# Reshaping a minibinder against a bacterial MarR-type protein

Target, a bacterial HTH marR-type domain-containing protein: MELTCKWITLANRYYYMYLAKALAPYGINTSQYLFIAVLCREPGITQDKLPERIGINKSNVTRVLAQLEEAGFIRRESNPQDKRTTTVHPTQRAYEAYPHIMKVVAEWDAATTSMFSEEEKQTLQAQLRRLAQSAREYRGQGEARTGGEVEEG

Starting binder, 89 residues: MSERERERERERGKRRRIEDLLDDFEELVERGIKYFLRVEAALIEAIRSGGPGARRRIRRHIETLERIVKFIAKMAEFYAEQILAVLAQ

Backbone model:
């Protein structure tokens, strides 16, 4: 039985091996790059929205944000009128890194999809987007059914 | 599938790629402008209210506004390069 998750997992592992090497000169590791990319496109987003936006749990978000702040990629700011939310802002270092991140990602994408026609590539992108949305909904349904206390393996 | 049909498919694919790049850039600019306006409002409030640390907040906001503009300009260059690369295929 061939399941789609096999190919997603394998492609992602090679992608992250590539990212680890390609991003090292910029002082960015593979846990950080997606945060920088998201924050440069949505500067000032509240910290509480990042777990959903990135697809990882809250404690991991907190840990990576601390690393990014220590490395000078972000600045956090408390809202004096709503102290429950903290806004996250990219620094000059993050903004300078973003186009390099995009070039690295675009290069891998172009190299690894070079055997596809343009139509095939766009179909693949569309189906992967649908799968990601479905996976997000499935996780939300599990949390709603059990009140958000679902055991995480 | 004939060679002419393959060429038409390739050209349709290129156009869709360019449209996707333009849509992505438009979203980046739109969000950047929104953030710019929020920072501008915060700058105006810091000037109006004053108080301890106002000078530092004002400087920080001005620097952030400059960085937003520079970022959008750099990304315009990035997207232009990506589009030109597609057209060169």
């Amino acid at each position: 039985m061939e399941l789609t998750c096999k190919w997603i997992t394998l492609a992602n592992r090679y992608y992250y091996m590539y990212l680890a090497k390609a991003l090292a000169p910029y002082g960015i590791n593979t846990s950080q790059y997606l945060f920088i990319a998201v924050l440069c496109r949505e500067p000032g987003i509240t910290q509480d929205k990042l777990p959903e936006r990135i697809g990882i749990n809250k404690s991991n978000v907190t840990r990576v944000l601390a690393q990014l702040e220590e490395a000078g990629f972000i600045r956090r700011e408390s809202n004096p009128q709503d102290k429950r939310t903290t806004t996250v802002h990219p620094t000059q270092r993050a903004y300078e890194a973003y186009p390099h991140i995009m070039k690295v990602v675009a290069e891998w994408d172009a190299a690894t999809t070079s055997m596809f026609s343009e139509e095939e590539k766009q179909t693949l992108q569309a189906q992967l987007r649908r799968l990601a949305q479905s996976a997000r909904e499935y996780r939300g349904q599990g949390e709603a059914r059990t009140g958000g206390e679902v055991e995480e393996g | 599938m004939s060679e002419r049909e393959r060429e038409r498919e390739r050209e349709r694919g290129k156009r869709r790629r360019i449209e996707d790049l333009l849509d992505d850039f438009e979203e980046l600019v739109e969000r950047g402008i929104k953030y710019f306006l929020r920072v501008e409002a915060a700058l105006i409030e810091a000037i109006r209210s004053g108080g301890p640390g106002a000078r530092r907040r004002i400087r920080r906001h001005i620097e952030t506004l400059e960085r937003i503009v520079k970022f959008i300009a750099k990304m315009a260059e990035f997207y232009a390069e990506q589009i030109l690369a597609v057209l060169a295929q």

The binder met the target with two helices. Helix 1 ran from the target's Glu118 and Gln122, past its Arg41, to the loop holding Glu42 and Pro43 and the neighboring His89. Helix 2 lay along a largely nonpolar target surface formed by Tyr95, Tyr98, Pro99 and Met102.

All structures and effects on binding described here were computed, and none has been checked by experiment. Each step changed several binder residues in the best design so far.

## The Pro43 loop and Arg41

Step 1 combined p.Tyr35Met and p.Tyr79Asn. Predicted affinity fell sharply from that of the starting design. Binder Tyr35, in helix 1, had packed against target Pro43 and His89 and hydrogen-bonded to the latter, while Tyr79, in helix 2, had bonded to target Arg41. Methionine lacks the hydroxyl and asparagine the reach, but the variant could not be placed reliably enough to test that explanation.

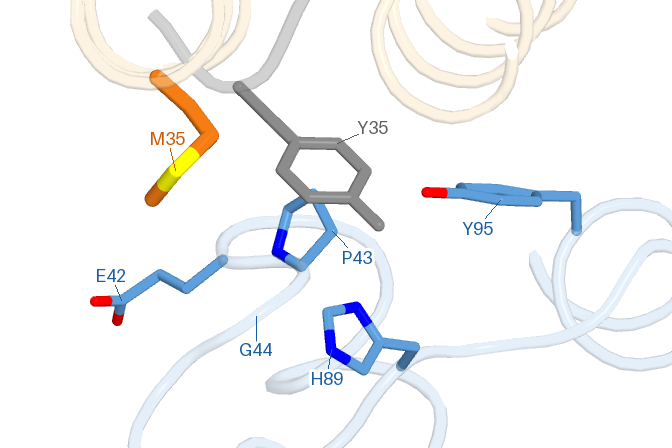
The p.Tyr35Met change near target Pro43 and His89, with the old side chain gray, the new one orange and target residues blue. These views use one predicted model apiece and draw its polar contacts as dashes; only those that persist from model to model count as bonds in the text.

Step 2 paired p.Arg38Tyr with p.Tyr79Phe and was predicted to leave a poorer binder. Binder position 38 traded a hydrogen bond to the target's Pro43 backbone for packing on its His89. Phe79, with no hydroxyl, only grazed target Arg41. Ring contacts apparently did not repay two lost hydrogen bonds.

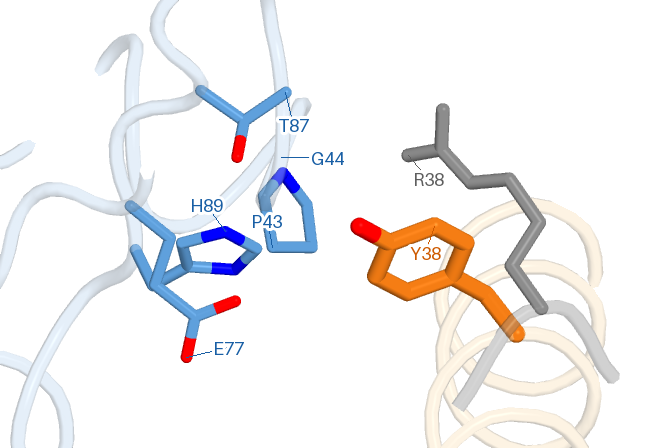
The p.Arg38Tyr change beside target Pro43, Gly44 and His89.

## The Tyr95–Tyr98 surface and its borders

Step 3 brought in p.Arg16Gln, p.Arg60Trp and p.Phe71Leu, and the result was a large loss of modeled binding. The binder settled in a different pose. Its Gln16 lost the arginine's hold on target Gln122, while Trp60 left target Arg75 for Glu77, Pro80 and His89. Binder Phe71 had rested on target Tyr95 and Tyr98; the smaller leucine met Thr91, Gln92 and Tyr95 instead.

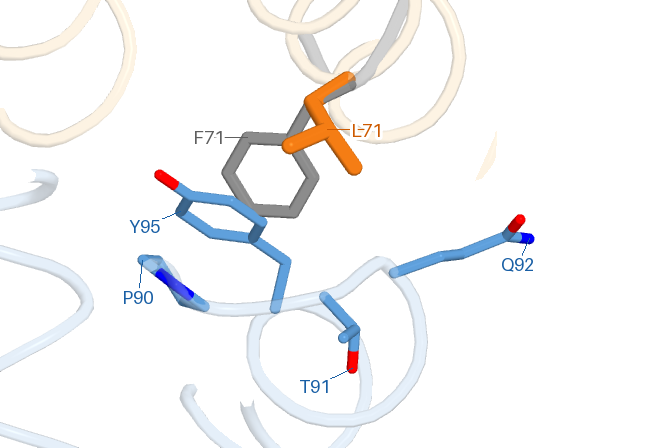
The p.Phe71Leu change near target Thr91, Gln92 and Tyr95, with the old binder laid onto the new pose.

With p.Arg31Lys, p.Phe71Leu and p.Met75Phe in step 4, predicted affinity dropped steeply. Binder Arg31 had formed a salt bridge with target Glu42, and Met75 had fitted against target Tyr98 and Pro99. No dependable complex emerged. Removing one ring from helix 2 and adding another a turn away may have spoiled the fit.

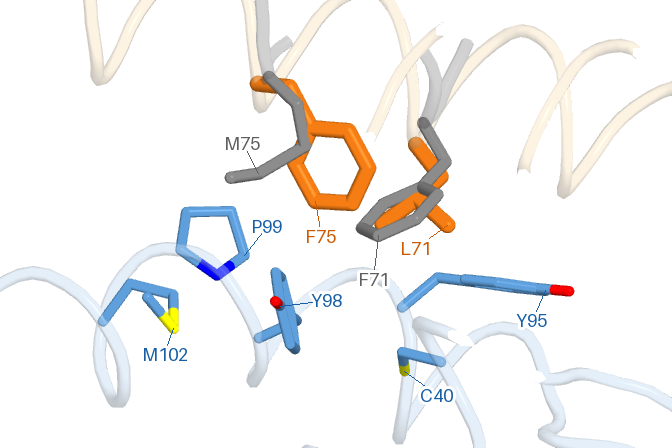
The p.Phe71Leu and p.Met75Phe changes facing target Tyr95, Tyr98 and Pro99.

Step 5, comprising p.Lys14Tyr, p.Asp24Tyr and p.Tyr79Trp, was predicted to make a much poorer binder. Binder Lys14 had only brushed target Glu118, but Asp24 had held target Arg41 through a salt bridge and a backbone hydrogen bond, with Tyr79 adding another bond. The new arrangement was uncertain, though losing the acidic partner of Arg41 was a plausible cost.

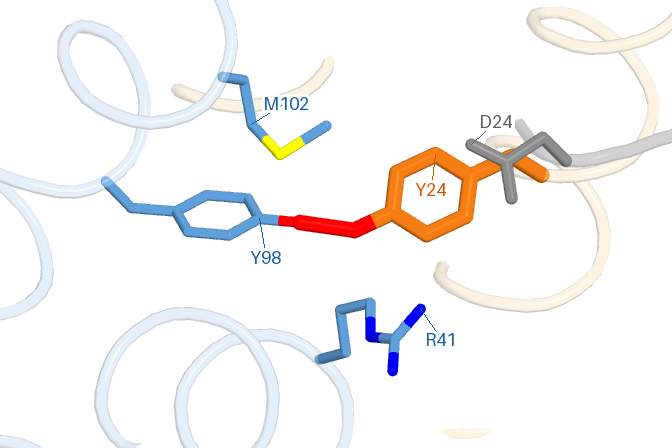
The p.Asp24Tyr change beside target Arg41 and Tyr98.

In step 6, p.Gly32Asn and p.His61Tyr brought essentially no change in computed binding. Where binder Gly32 had made no lasting contact, asparagine packed on target Pro43 and hydrogen-bonded to Tyr95 and the Cys40 backbone. Position 61 stayed out of the interface. Elsewhere, binder Tyr79 lost its bond to target Arg41 and binder Arg67 approached the like-charged target Arg75, perhaps offsetting the gains. The starting design remained the best so far.

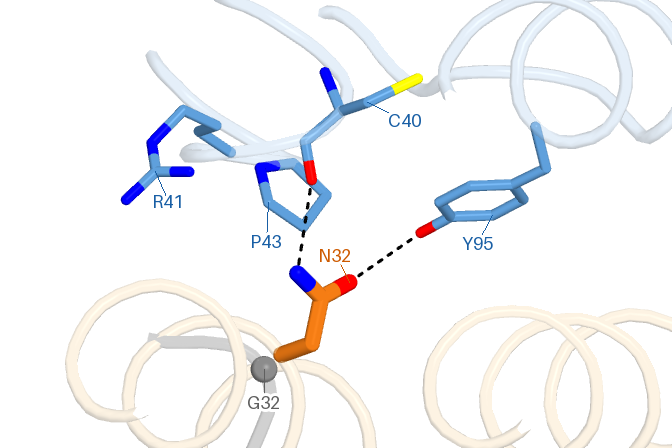
The p.Gly32Asn change among target Cys40, Pro43 and Tyr95.

## From Glu118 across to Met102

Step 7 introduced p.Arg17Ser and p.Arg67Ile, and predicted affinity improved. Binder Arg17 had formed a salt bridge with target Glu118 but also sat near the positive Lys121; serine gave up both attraction and repulsion. In helix 2, Ile67 kept the arginine's packing on target Gln92 and Tyr95, probably without the cost of partly burying a charge. Either change could have been responsible, and both were carried forward.

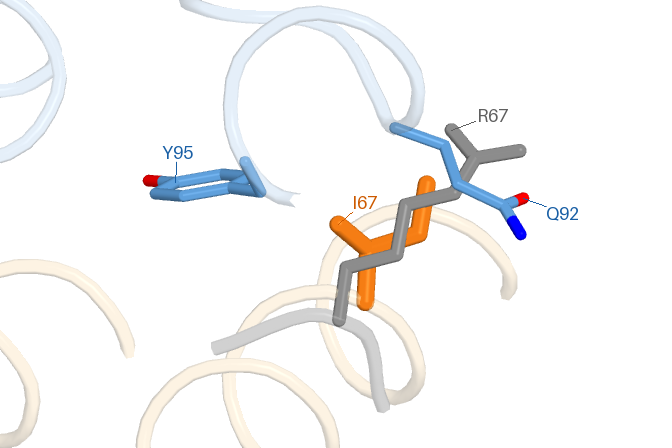
The p.Arg67Ile change against target Gln92 and Tyr95.

Against this new reference, step 8 tried p.Ser17Gly, p.Leu28Glu and p.Phe78His, which were expected to leave a far weaker binder. Binder Ser17 had scarcely met target Glu118, whereas Leu28 had packed on target Arg41, and Phe78 on Met102 and Lys103. The model found no convincing placement. Glycine tends to loosen helices, and the other two changes made nonpolar contacts polar, so all three were suspects.

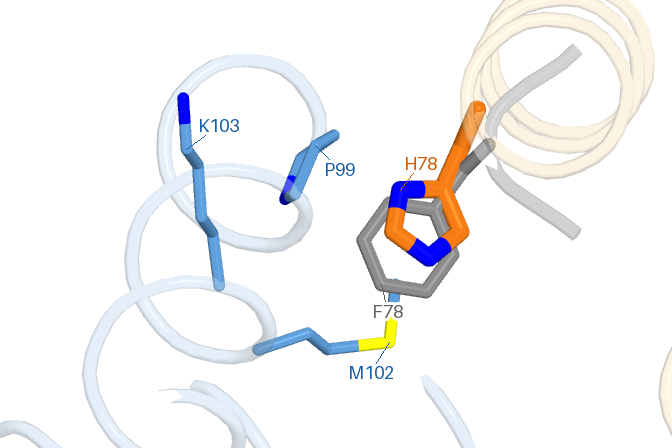
The p.Phe78His change near target Pro99, Met102 and Lys103.

## Around Arg41 and Gln122

When the binder took on p.Asp24Val, p.Glu27Lys and p.Lys74Glu in step 9, the result was a severe loss of predicted binding. Both of its salt bridges to target Arg41 disappeared, as did the contacts that its Leu28 and Tyr79 had made there. Binder position 74 also let go of target Pro99. The target arginine seemed to need acidic neighbors, which valine and lysine could not provide.

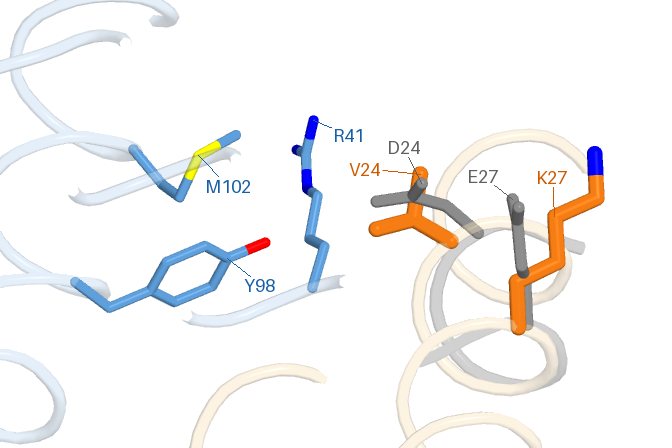
The p.Asp24Val and p.Glu27Lys changes around target Arg41.

Step 10 combined p.Glu9Tyr, p.Leu28Ile and p.Met75Phe, and modeled affinity diminished greatly. Binder Tyr9 packed on target Ser117, ending a repulsion with Glu119, and Ile28 touched target Tyr98 as well as Arg41. However, Phe75 shifted from target Pro99 toward Tyr95. Binder Phe71 lost target Tyr98 and binder Asp24 lost its backbone bond with Arg41, suggesting that the new shapes displaced existing contacts.

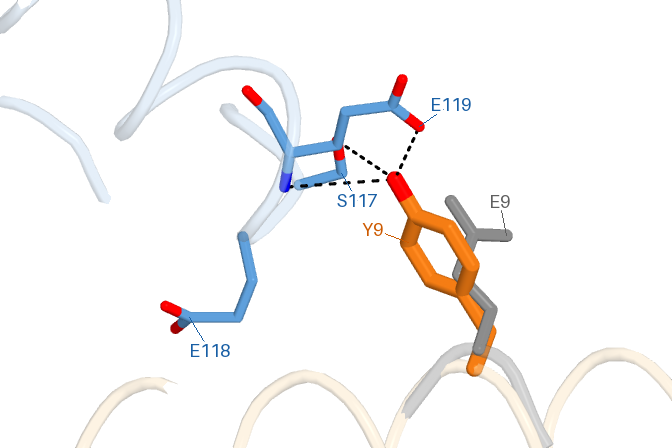
The p.Glu9Tyr change near target Ser117, Glu118 and Glu119.

The pair p.Arg16Lys and p.Asp24Val, in step 11, was predicted to weaken the binder substantially. Lys16 kept the charge but lost the hydrogen bond to target Gln122, and Val24 hardly reached target Arg41. As in step 9, binder Leu28 and Tyr79 also released Arg41, hinting that Asp24 helped organize that whole cluster.

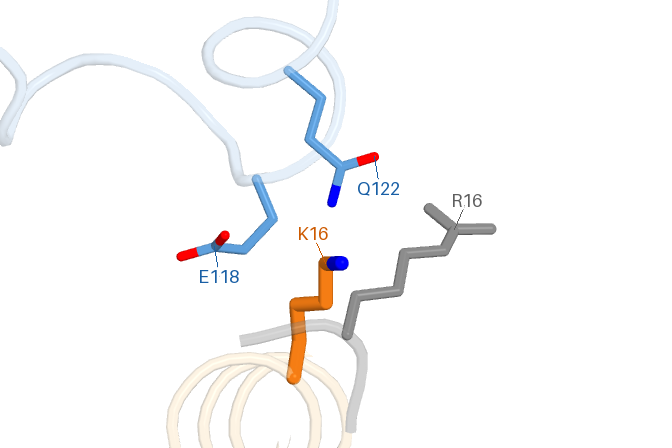
The p.Arg16Lys change beside target Glu118 and Gln122.

Step 12 gave the binder p.Arg16Tyr and p.Leu28Met, with a large loss of computed binding. Tyr16 packed on target Glu118 and Gln122 without the former hydrogen bond, and Met28 reached target Tyr98 in addition to Arg41. Binder Asp24 lost its backbone bond, and binder Arg31 exchanged its salt bridge with target Glu42 for a backbone bond and like-charge encounter with Arg41. Broader packing apparently could not compensate for the disturbed polar network.

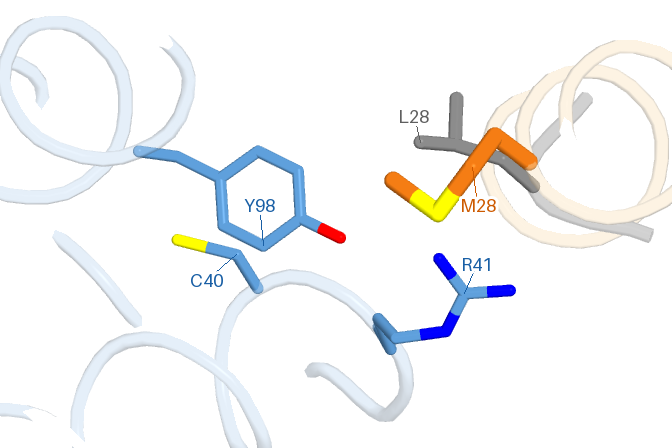
The p.Leu28Met change near target Arg41 and Tyr98.

## His89 and the helix 2 face

After p.Gly13Ala, p.Tyr35Leu and p.Lys74Ala in step 13, predicted affinity was lower. Binder Ala13 improved on glycine's faint contact, packing on target Glu118 and Glu119 and making a backbone hydrogen bond with Gln122. Ala74 still touched target Pro99. Leu35 kept target Pro43 but lost both packing and hydrogen bonding with His89, the most evident cost.

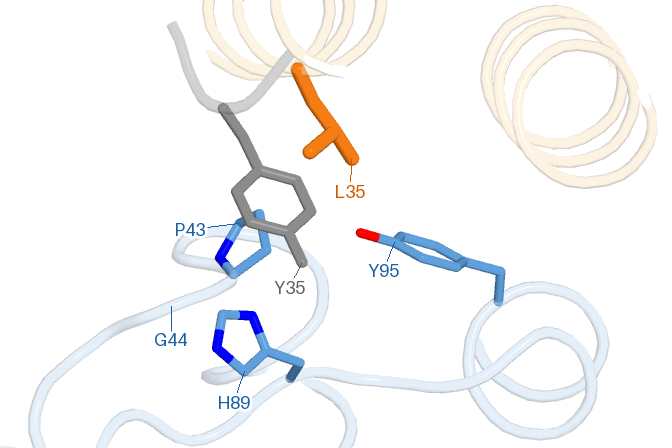
The p.Tyr35Leu change beside target Pro43 and His89.

Step 14 applied p.Arg31Tyr, p.Arg38Ala and p.Ile67Phe, and was predicted to yield a much poorer binder. Tyr31 packed on target Arg41 in place of the Glu42 salt bridge, and Ala38 lost a backbone hydrogen bond, by then made to target Gly44. The bulkier Phe67 kept target Gln92 but not Tyr95. Binder Tyr35 also stopped packing on target His89. A new salt bridge from binder Glu81 to target Lys103 was apparently insufficient.

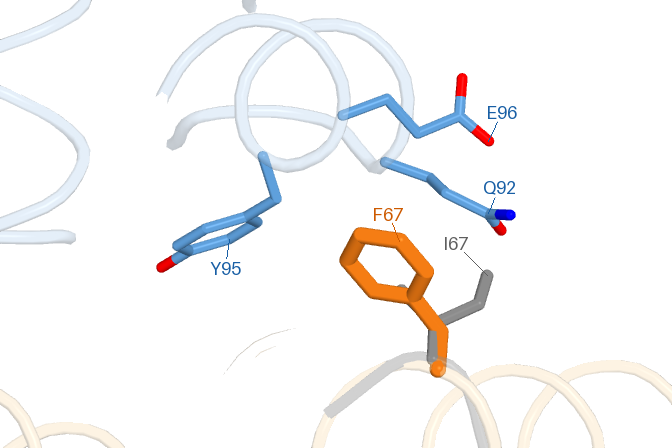
The p.Ile67Phe change near target Gln92 and Tyr95, with the old binder laid onto the new pose.

In step 15, p.Ile68Leu and p.Met75Leu produced a major loss of modeled binding. Binder Leu68 packed more fully on target Tyr95, but Leu75 kept only Tyr98 and lost Pro99. Target Arg41 lost its salt bridge with binder Glu27 and its hydrogen bonds with Asp24 and Tyr79. These mild-looking changes may have altered how both helices were seated.

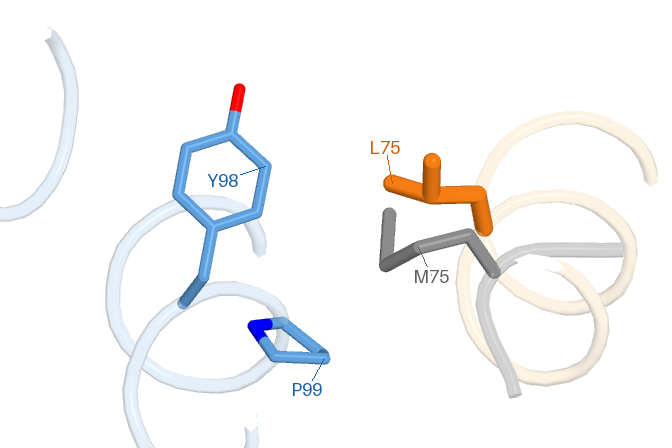
The p.Met75Leu change facing target Tyr98 and Pro99.

## Helix 1 between Glu118 and Cys40

Step 16 joined p.Lys14Phe, p.Gly32Asn and p.Gln89Arg, and predicted affinity rose. None of these binder positions had held a steady contact. Now Phe14 packed on target Glu118, and the terminal Arg89 formed a salt bridge with it. Asn32 again engaged target Cys40, Pro43 and Tyr95, while binder Ser17 gained a hydrogen bond to target Gln122 as Arg16 lost one. Since Asn32 had appeared in the neutral step 6, it could not be credited alone. All three changes were kept.

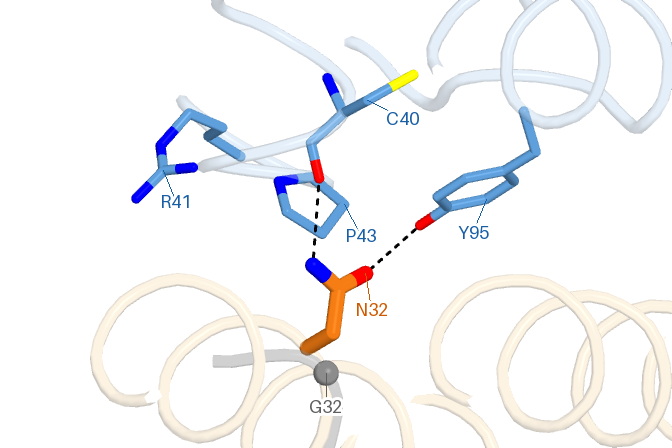
The p.Gly32Asn change between target Cys40, Pro43 and Tyr95.

Step 17 added p.Gly13Ala, p.Glu30Arg and p.Arg31Asn, and was predicted to leave a better binder. Ala13 repeated its contacts from step 13, and binder Arg16 regained its bond to target Gln122. Asn31 gave up the salt bridge with target Glu42 but bonded to the Arg41 backbone, placing a neutral group beside that positive residue. Position 30 made no steady contact before or after. This became the best design so far.

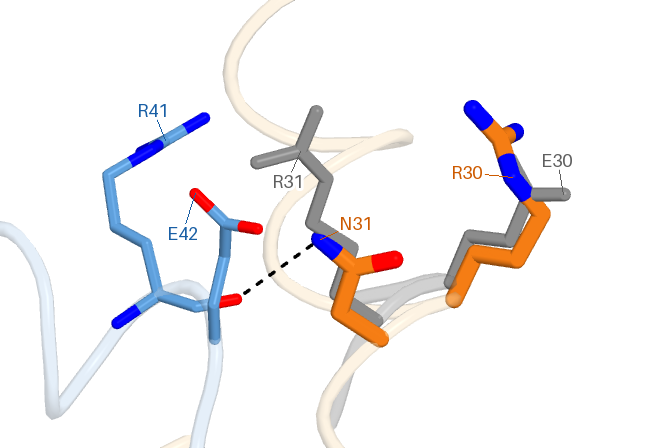
The p.Arg31Asn and p.Glu30Arg changes near target Arg41 and Glu42.

With p.Arg16Asn, p.Tyr79His and p.Glu81Gln in step 18, the result was a loss of predicted binding. The shorter Asn16 and His79 lost the hydrogen bonds to target Gln122 and Arg41, respectively, probably for lack of reach. Binder position 81 lost a faint contact with target Lys103, and binder Phe14 came away from target Glu118.

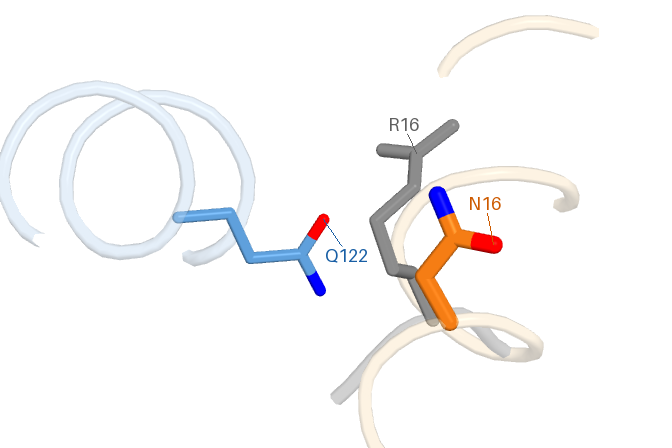
The p.Arg16Asn change beside target Gln122.

## The interface as a whole

The best design overall came from step 17 and included the changes of steps 7 and 16. Its interface was modeled with confidence, and it was predicted to bind far better than the starting design.

Final binder: MSERERERERERAFRRSIEDLLDDFEELVRNNIKYFLRVEAALIEAIRSGGPGARRRIRRHIETLEIIVKFIAKMAEFYAEQILAVLAR

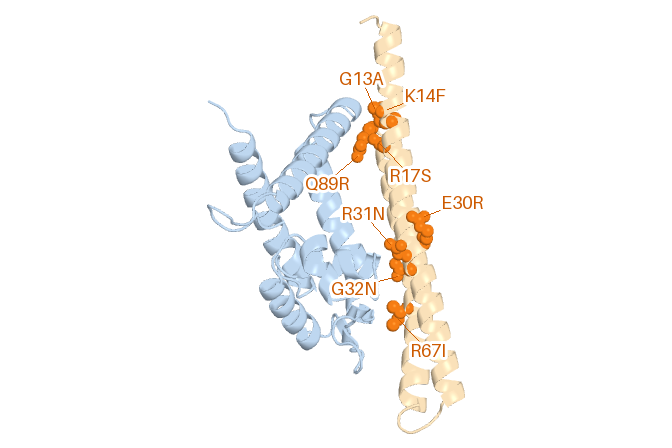
The final complex, with the target pale blue, the binder pale orange and side chains that differ from the start shown as orange spheres.

Because changes always came in groups, preferences at single positions remained inferences. Around target Arg41, the predictions favored acidic binder residues at 24 and 27, leucine at 28 and tyrosine at 79. Along the target's Cys40–Pro43 stretch and His89, they favored neutral hydrogen-bonding side chains: Asn31, Asn32 and Tyr35. The target surface from Tyr95 to Met102 suited the binder's nonpolar Ile67, Phe71, Met75 and Phe78. Near target Glu118 and Gln122, the favored combination was small residues at 13 and 17, phenylalanine at 14 and long, hydrogen-bonding or charge-pairing arginines at 16 and 89.

The predictions argued against removing the charge of Asp24, replacing Arg16, Tyr35 or Tyr79, or reshaping Leu28, Phe71 or Met75, even conservatively. They favored adding contacts at unused positions while keeping the cluster around target Arg41 intact.